Client: The target is coenzyme PQQ synthesis protein D (PqqD) from Frankiaceae: MIQVRAGVLAADLGEEIVLLHPDDGAYFSLNETGTQLWRLLCAGPVAENTLIGAVADQLAAGWMVERRTAESDARALLAELAECGLVTGAEP

The starting nanobody is: QVQLQESGGGLVQPGGSLRLSCAASGSISSFDYMGWYRQPPGKQREWVATIFSKDMLPYADSVKGRFAISRDNAKNTVYLQMNDLKPEDTAVYYCNAKKDLVTSWGQGTQVTVSS

Backbone model:
């Protein structure tokens, strides 16, 4: 189950979300893929493949992006968030 | 492949309410998730809400607090309760569902909010 790491702060700037790491204040700006992924994670813990599939459906529904590409982008972003310590439960 | 049929759309005045239904051709308790999307006139289809479980129900910011997604597993139906409707909510509303590796879409139901 993937979930937001405790203590991460999020600022919604309208067109993007900025995350602040609780330990060092490093910030991380989310693109549209990351914004959608983060919004789902804020609703609760979710299995990795379910999260990726939902984000891919949401991005492919409204944008001229192939679903396979949206899925790949979501996986890459999740891996990056896990590497930066902003989420837990992901397999690096 | 799951078959989905939306219903409950119609014409409503601003401030009004509607409840959309999405009936599925299979047991929805086995689905990974179901969701609602909408396509406003002349615009791209956009995400509205998803139900992963009874306790995990994310919404788009534009509808949060006004719309509520729910499901009835016994009836294999997902609902979208839409309150405090605004002209900006005018769209064709689509239901989708993910089971295994397959995403299925309904045919849509028109919602029009007009004075």
């Amino acid at each position: 189950m993937i979930q937001v790491r405790a203590g991460v702060l999020a600022a919604d700037l309208g067109e993007e979300i900025v995350l602040l790491h609780p330990d060092d204040g490093a910030y991380f700006s989310l693109n549209e893929t990351g914004t959608q992924l983060w919004r789902l994670l804020c609703a609760g813990p979710v299995a990795e493949n379910t999260l990726i599939g939902a984000v891919a459906d949401q991005l492919a529904a409204g944008w001229m992006v192939e679903r396979r590409t949206a899925e790949s982008d979501a996986r890459a972003l999740l891996a990056e968030l896990a590497e930066c310590g902003l989420v837990t439960g992901a397999e690096p | 492949q799951v078959q989905l049929q939306e219903s409950g759309g119609g014409l409503v005045q601003p401030g009004g309410s509607l409840r959309l239904s999405c009936a599925a051709s299979g047991s929805i308790s086995s689905f990974d998730y179901m969701g609602w999307y909408r396509q406003p006139p002349g615009k791209q289809r956009e995400w509205v809400a998803t139900i992963f479980s009874k306790d995990m129900l994310p919404y788009a910011d534009s509808v949060k607090g006004r719309f509520a997604i729910s499901r009835d597993n016994a009836k294999n139906t997902v609902y979208l309760q839409m309150n405090d409707l605004k002209p900006e909510d005018t769209a064709v509303y689509y239901c989708n569902a993910k089971k295994d590796l397959v995403t299925s879409w309904g045919q849509g139901t028109q919602v029009t909010v007009s004075s």

Consultant: The structures and binding effects here are all model predictions, and experiments might show otherwise.

Client: The first mutant is S30G, numbering sequentially along the chain. What does this CDR1 swap do?

Consultant: Ser30 has no lasting contact with the target, and the swap is predicted to leave the complex about as stable as before. Glycine makes no contact either, so Ser30 stays.

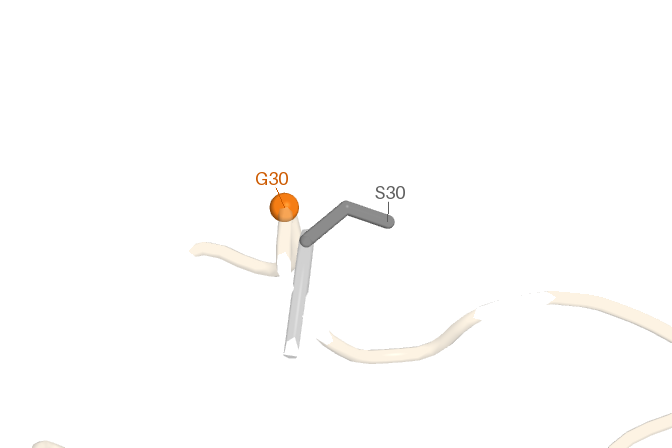
S30G, with no target residue near enough to draw; close-ups show old side chains in gray, new ones in orange and target residues in blue. Here and below, any dashes link polar atoms that lie close in one sampled model; a bond that most other predictions lack is treated as absent in the text.

Client: What about Y33R, also in CDR1?

Consultant: Tyr33 lies against the target's Thr50, Gly53, Ala54 and Asp57, hydrogen bonding to Asp57 and the backbone of Gly53 and Ala54. Arginine is predicted to destabilize the complex greatly, and no reliable binding mode emerges. It probably cannot replace a flat ring resting on this helix.

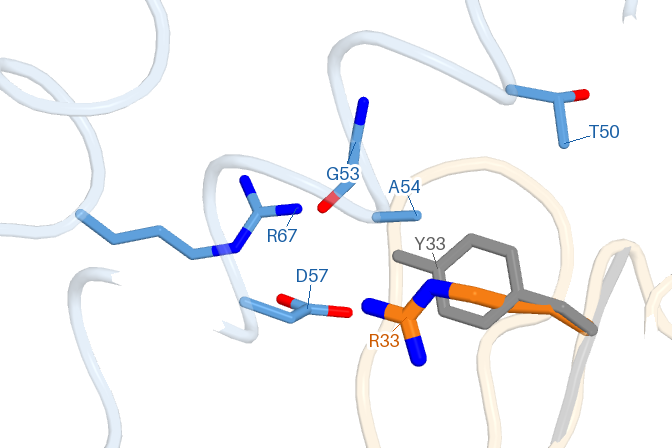
Y33R overlaid on the earlier pose, with target Thr50, Gly53, Ala54 and Asp57.

Client: In CDR2, Met56 touches the target's Ala43, Gly44 and Val46. How does M56L fare?

Consultant: It is predicted to destabilize the complex, leaving the nanobody's placement uncertain. Leucine is also hydrophobic, but its shorter, branched chain may fit this patch less well than flexible methionine.

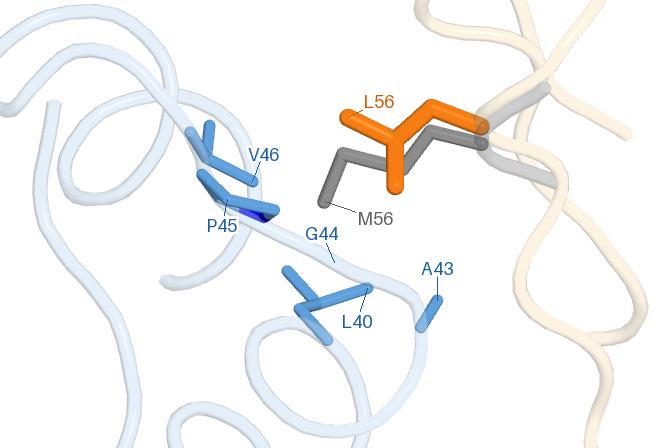
M56L beside target Ala43, Gly44 and Val46.

Client: And M56E, against those same residues?

Consultant: That is predicted to destabilize the complex severely, again without a dependable pose. Glutamate likely pays to bury its charge against a nonpolar surface.

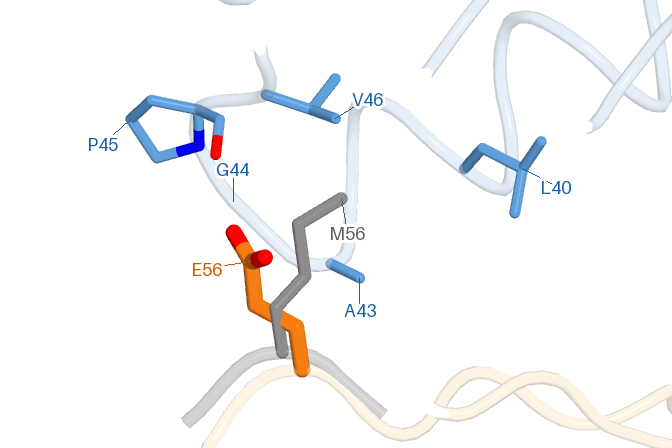
M56E beside target Ala43, Gly44 and Val46.

Client: Nearby, the binder's Pro58 rests on target Leu40 and Ala43. What happens with P58G?

Consultant: Glycine is predicted to destabilize the complex sharply, and the docking becomes unclear. Losing the ring presumably removes hydrophobic contact and loosens the backbone.

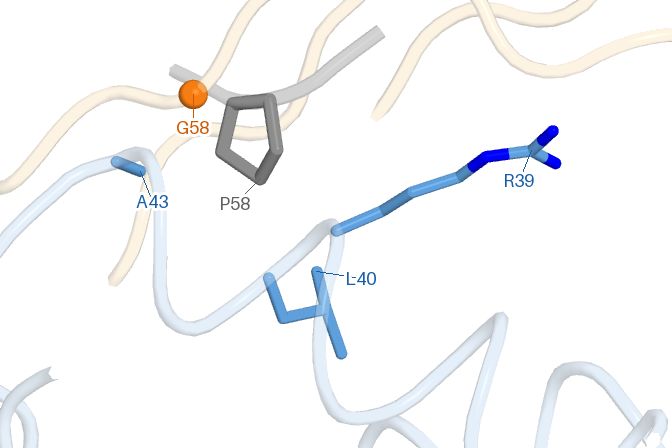
P58G with target Arg39, Leu40 and Ala43.

Client: The next mutant combines F31L in CDR1 with K98Y in CDR3.

Consultant: Phe31 has no persistent target contact, while Lys98 sits near the target's Arg67, a like charge. The pair is predicted to leave stability essentially unchanged. Leu31 stays out of contact and Tyr98 meets target Gly53. The binder's Arg45 gains contact with target Ala61, but its Thr50 loses a hydrogen bond to target Gln58. These changes may cancel, and neither swap is kept.

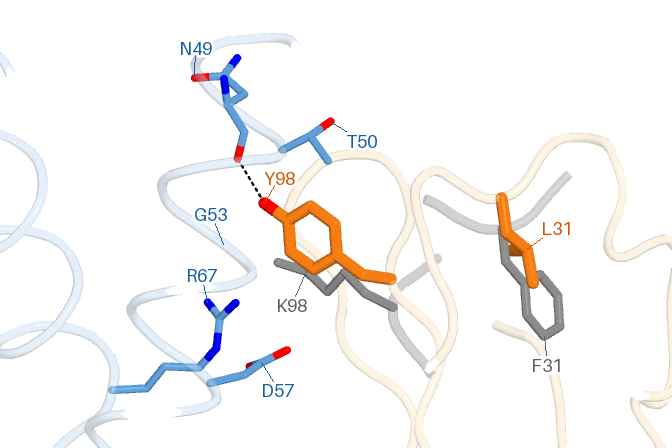
K98Y and F31L, with target Gly53, Asp57 and Arg67.

Client: What if P58F puts an aromatic ring where proline meets target Leu40 and Ala43?

Consultant: The mutant is predicted to destabilize the complex greatly and has no trustworthy pose. Given the glycine result, this spot may need a side chain of moderate size.

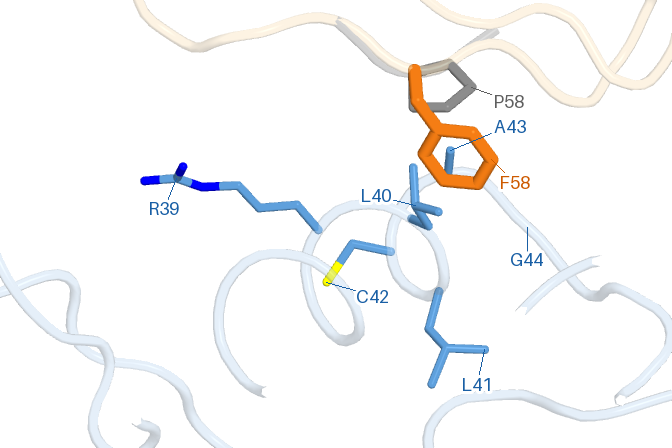
P58F overlaid on the earlier pose, with target Arg39, Leu40 and Ala43.

Client: The binder's Asp55, in CDR2, only grazes target Ala43. What does D55Y do?

Consultant: It is predicted to destabilize the complex heavily, with no clear binding mode. So faint a contact does not explain that, though aspartate might help shape the loop.

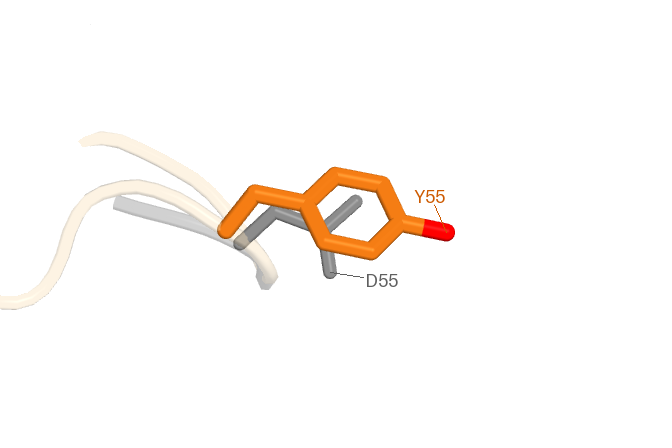
D55Y overlaid on the earlier pose, with no target residue near enough to draw.

Client: How about P58I together with T103L?

Consultant: Pro58 contacts target Leu40 and Ala43, and Thr103 in CDR3 hydrogen bonds to target Asp57. Together the swaps are predicted to stabilize the complex, making this the current lead. Ile58 touches Leu40, Leu103 leans on Asp57, and the binder's Lys98 gains a salt bridge to Asp57. The binder's Tyr33, Trp47 and Phe52 lose contact with target Gly53, Leu40 and Val46, respectively. The new bridge may outweigh those losses, but neither swap can be credited alone.

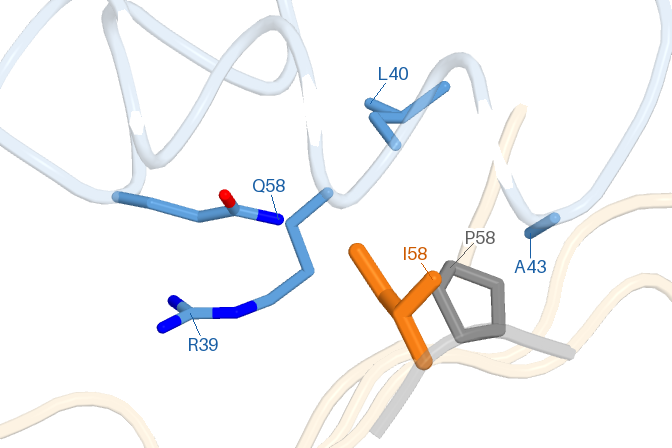
P58I with target Arg39, Leu40, Ala43 and Gln58.

Client: From that lead, what do F52G and Y59R do together in CDR2?

Consultant: Phe52 covers the target's Leu40, Thr50 and Ala54, while Tyr59 just brushes target Arg39. This mutant is predicted to destabilize the complex greatly, and its placement is unresolved. Removing the Phe52 ring could leave a cavity, and Arg59 could repel Arg39; the effects cannot be separated.

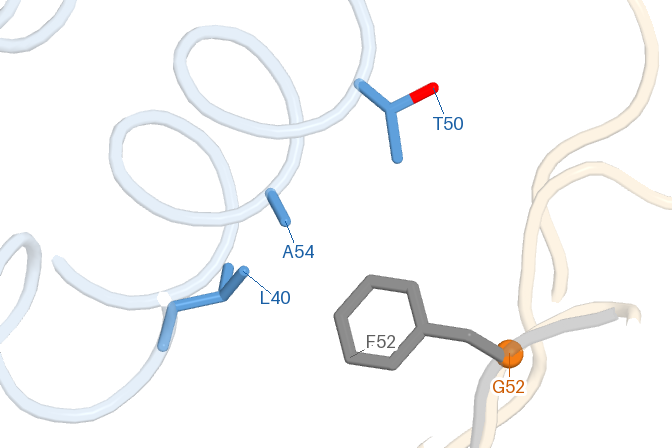
F52G overlaid on the earlier pose, with target Leu40, Thr50 and Ala54.

Client: Lys98 now pairs with target Asp57 while staying near Arg67. What about K98R?

Consultant: Arginine is predicted to stabilize the complex and joins the current lead. Both the salt bridge and the nearby like charge remain. The binder's Tyr33 regains target Gly53 and its Gln44 reaches target Trp63, while its Trp105 leaves target Ala61. Arginine's broader charged group may engage Asp57 more favorably.

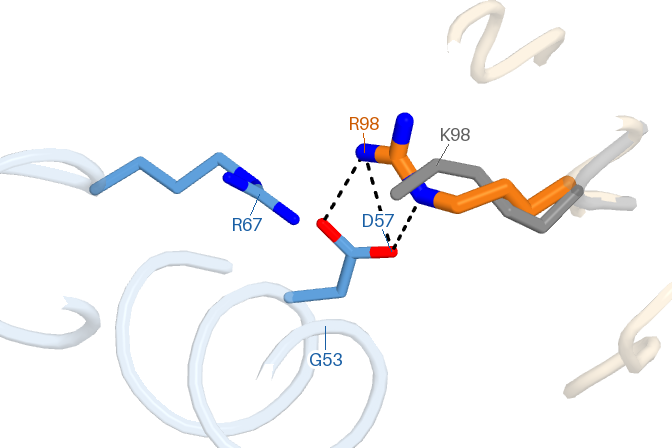
K98R with target Gly53, Asp57 and Arg67.

Client: The binder's own Thr50, in CDR2, hydrogen bonds to target Gln58. How does T50L do?

Consultant: It is predicted to destabilize the complex substantially. Leucine touches Gln58 but cannot make that hydrogen bond, and the binder's Tyr33 loses its contacts with target Thr50 and Gly53, including the bond to Gly53's backbone. The extra bulk probably disturbs the neighboring fit.

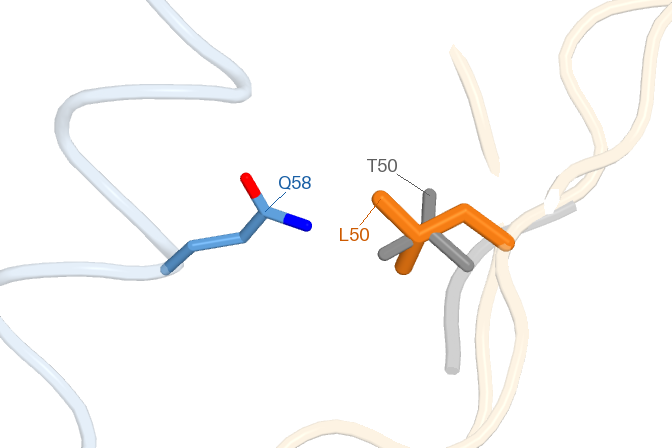
T50L beside target Gln58.

Client: Next is Y33L, replacing the ring that lies along target Thr50, Gly53, Ala54 and Asp57.

Consultant: Leucine is predicted to destabilize the complex severely, with no credible pose. Taken with arginine, this suggests that the site needs tyrosine's combination of a flat face and a hydrogen-bonding hydroxyl.

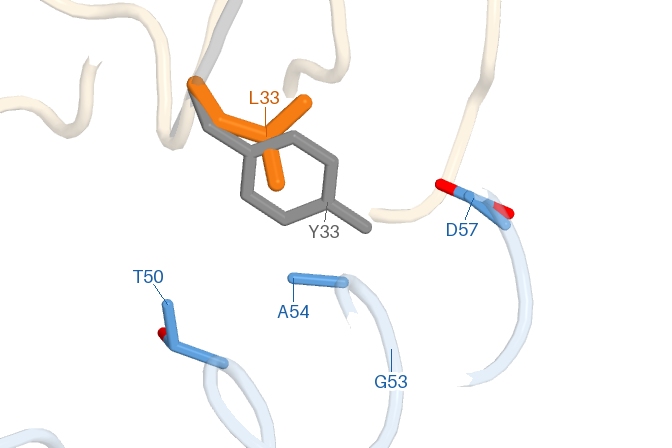
Y33L overlaid on the earlier pose, with target Thr50, Gly53, Ala54 and Asp57.

Client: The binder's Lys54, in CDR2, has no regular contact with the target. What does K54N do?

Consultant: This swap is predicted to stabilize the complex, so the current lead takes it on. Asn54 makes no lasting contact either, but the binder's Gln44 gains a hydrogen bond to the backbone of target Met64, and its Met56 reaches target Leu40. The effect seems indirect, perhaps through loop shape or the lost charge.

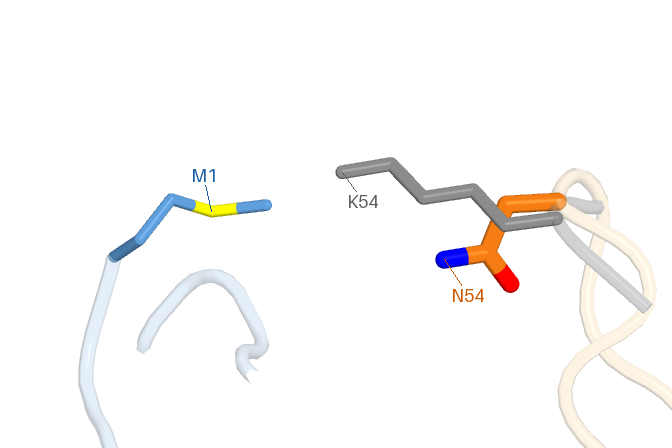
K54N with target Met1.

Client: And R98Y, where arginine bridges to target Asp57 near Arg67?

Consultant: Here tyrosine is predicted to destabilize the complex greatly. It touches target Gly53, the salt bridge is gone and the nanobody shifts. The binder's Tyr33 and Tyr37 lose target Thr50 and Gln58, respectively, and its Gln44 loses the bond to Met64. Tyrosine may have been tolerated earlier, alongside F31L, because Lys98 then had no salt bridge to give up.

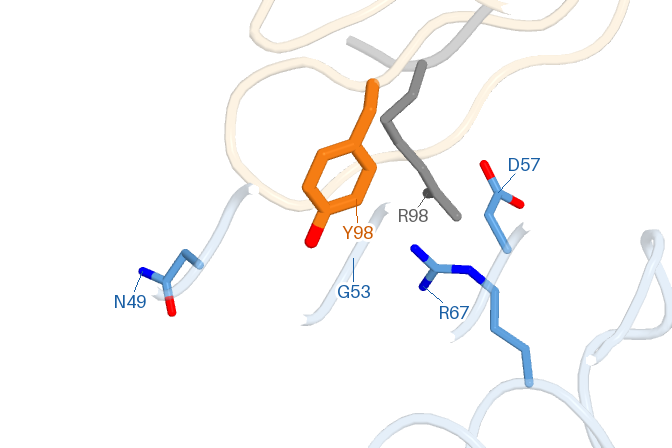
R98Y with target Gly53, Asp57 and Arg67.

Client: What about F52W, enlarging the ring over target Leu40, Thr50 and Ala54?

Consultant: Tryptophan is predicted to destabilize the complex strongly, and no convincing arrangement appears. Its double ring is probably too large for the space phenylalanine fills.

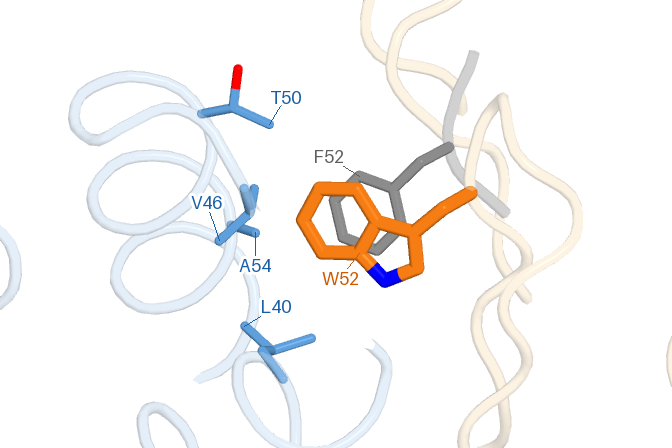
F52W with target Leu40, Val46, Thr50 and Ala54.

Client: How does M56Y do when combined with L103H?

Consultant: Met56 spans target Leu40, Ala43, Gly44 and Val46, and Leu103 rests on target Asp57. The combination is predicted to destabilize the complex greatly, leaving the pose in doubt. A rigid ring at 56 would fit the pattern of unfavorable methionine replacements, but His103 may also contribute.

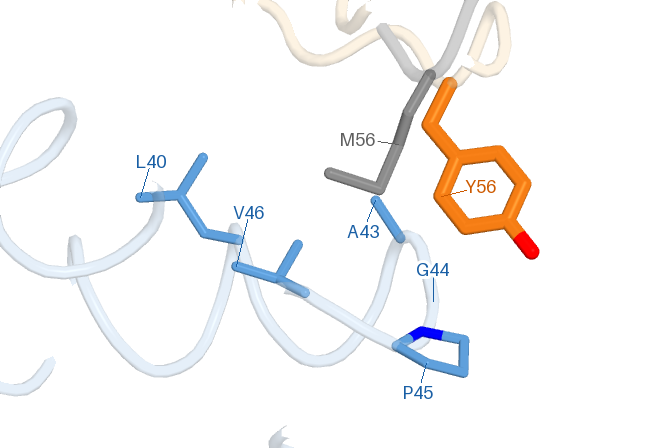
M56Y with target Leu40, Ala43, Gly44 and Val46.

Client: Which design comes out best overall?

Consultant: The one carrying K54N, P58I, K98R and T103L. It is predicted to form a far more stable complex than the starting nanobody, with moderate confidence in the interface.

Its sequence is: QVQLQESGGGLVQPGGSLRLSCAASGSISSFDYMGWYRQPPGKQREWVATIFSNDMLIYADSVKGRFAISRDNAKNTVYLQMNDLKPEDTAVYYCNARKDLVLSWGQGTQVTVSS

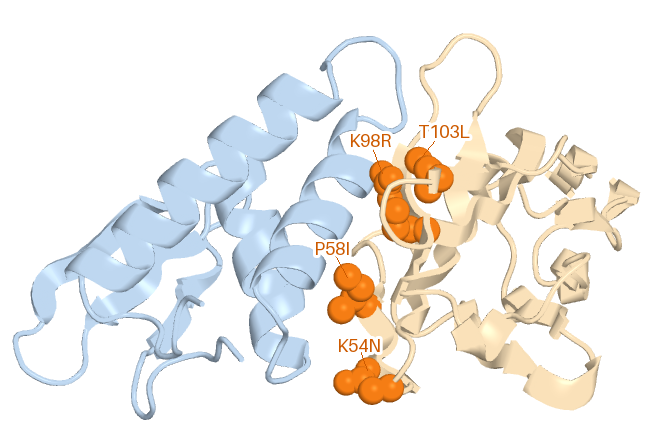
The final complex, with the target pale blue, the binder pale orange and the changed side chains as orange spheres.

Client: So what does this target want from a binder?

Consultant: The predictions favor closely fitted hydrophobic side chains around the target's Leu40: phenylalanine at binder position 52, flexible methionine at 56 and a medium-sized residue such as isoleucine at 58. Along the target helix from Thr50 to Gln58, they favor Tyr33 for packing and hydrogen bonds, a small polar threonine at 50 for Gln58, and Arg98 paired with Asp57. Leu103 also sits against Asp57, though its benefit is seen only together with Ile58. Asparagine is favored over lysine at binder position 54.

The modelled interface also uses the nanobody's framework, where no swaps are tested. Tyr37 and Trp47 flank target Gln58, Gln44 and Arg45 hydrogen bond to the target backbone from Ala61 to Met64, and the binder's Asp61 pairs with target Arg39.

The predictions argue against larger rings at 52 and 58, glycine at 58, negative charge or branching at 56, leucine at 50, replacing Tyr33 and giving up the salt bridge at 98. They also disfavor tyrosine at 55, a reminder that a residue with little target contact can still matter.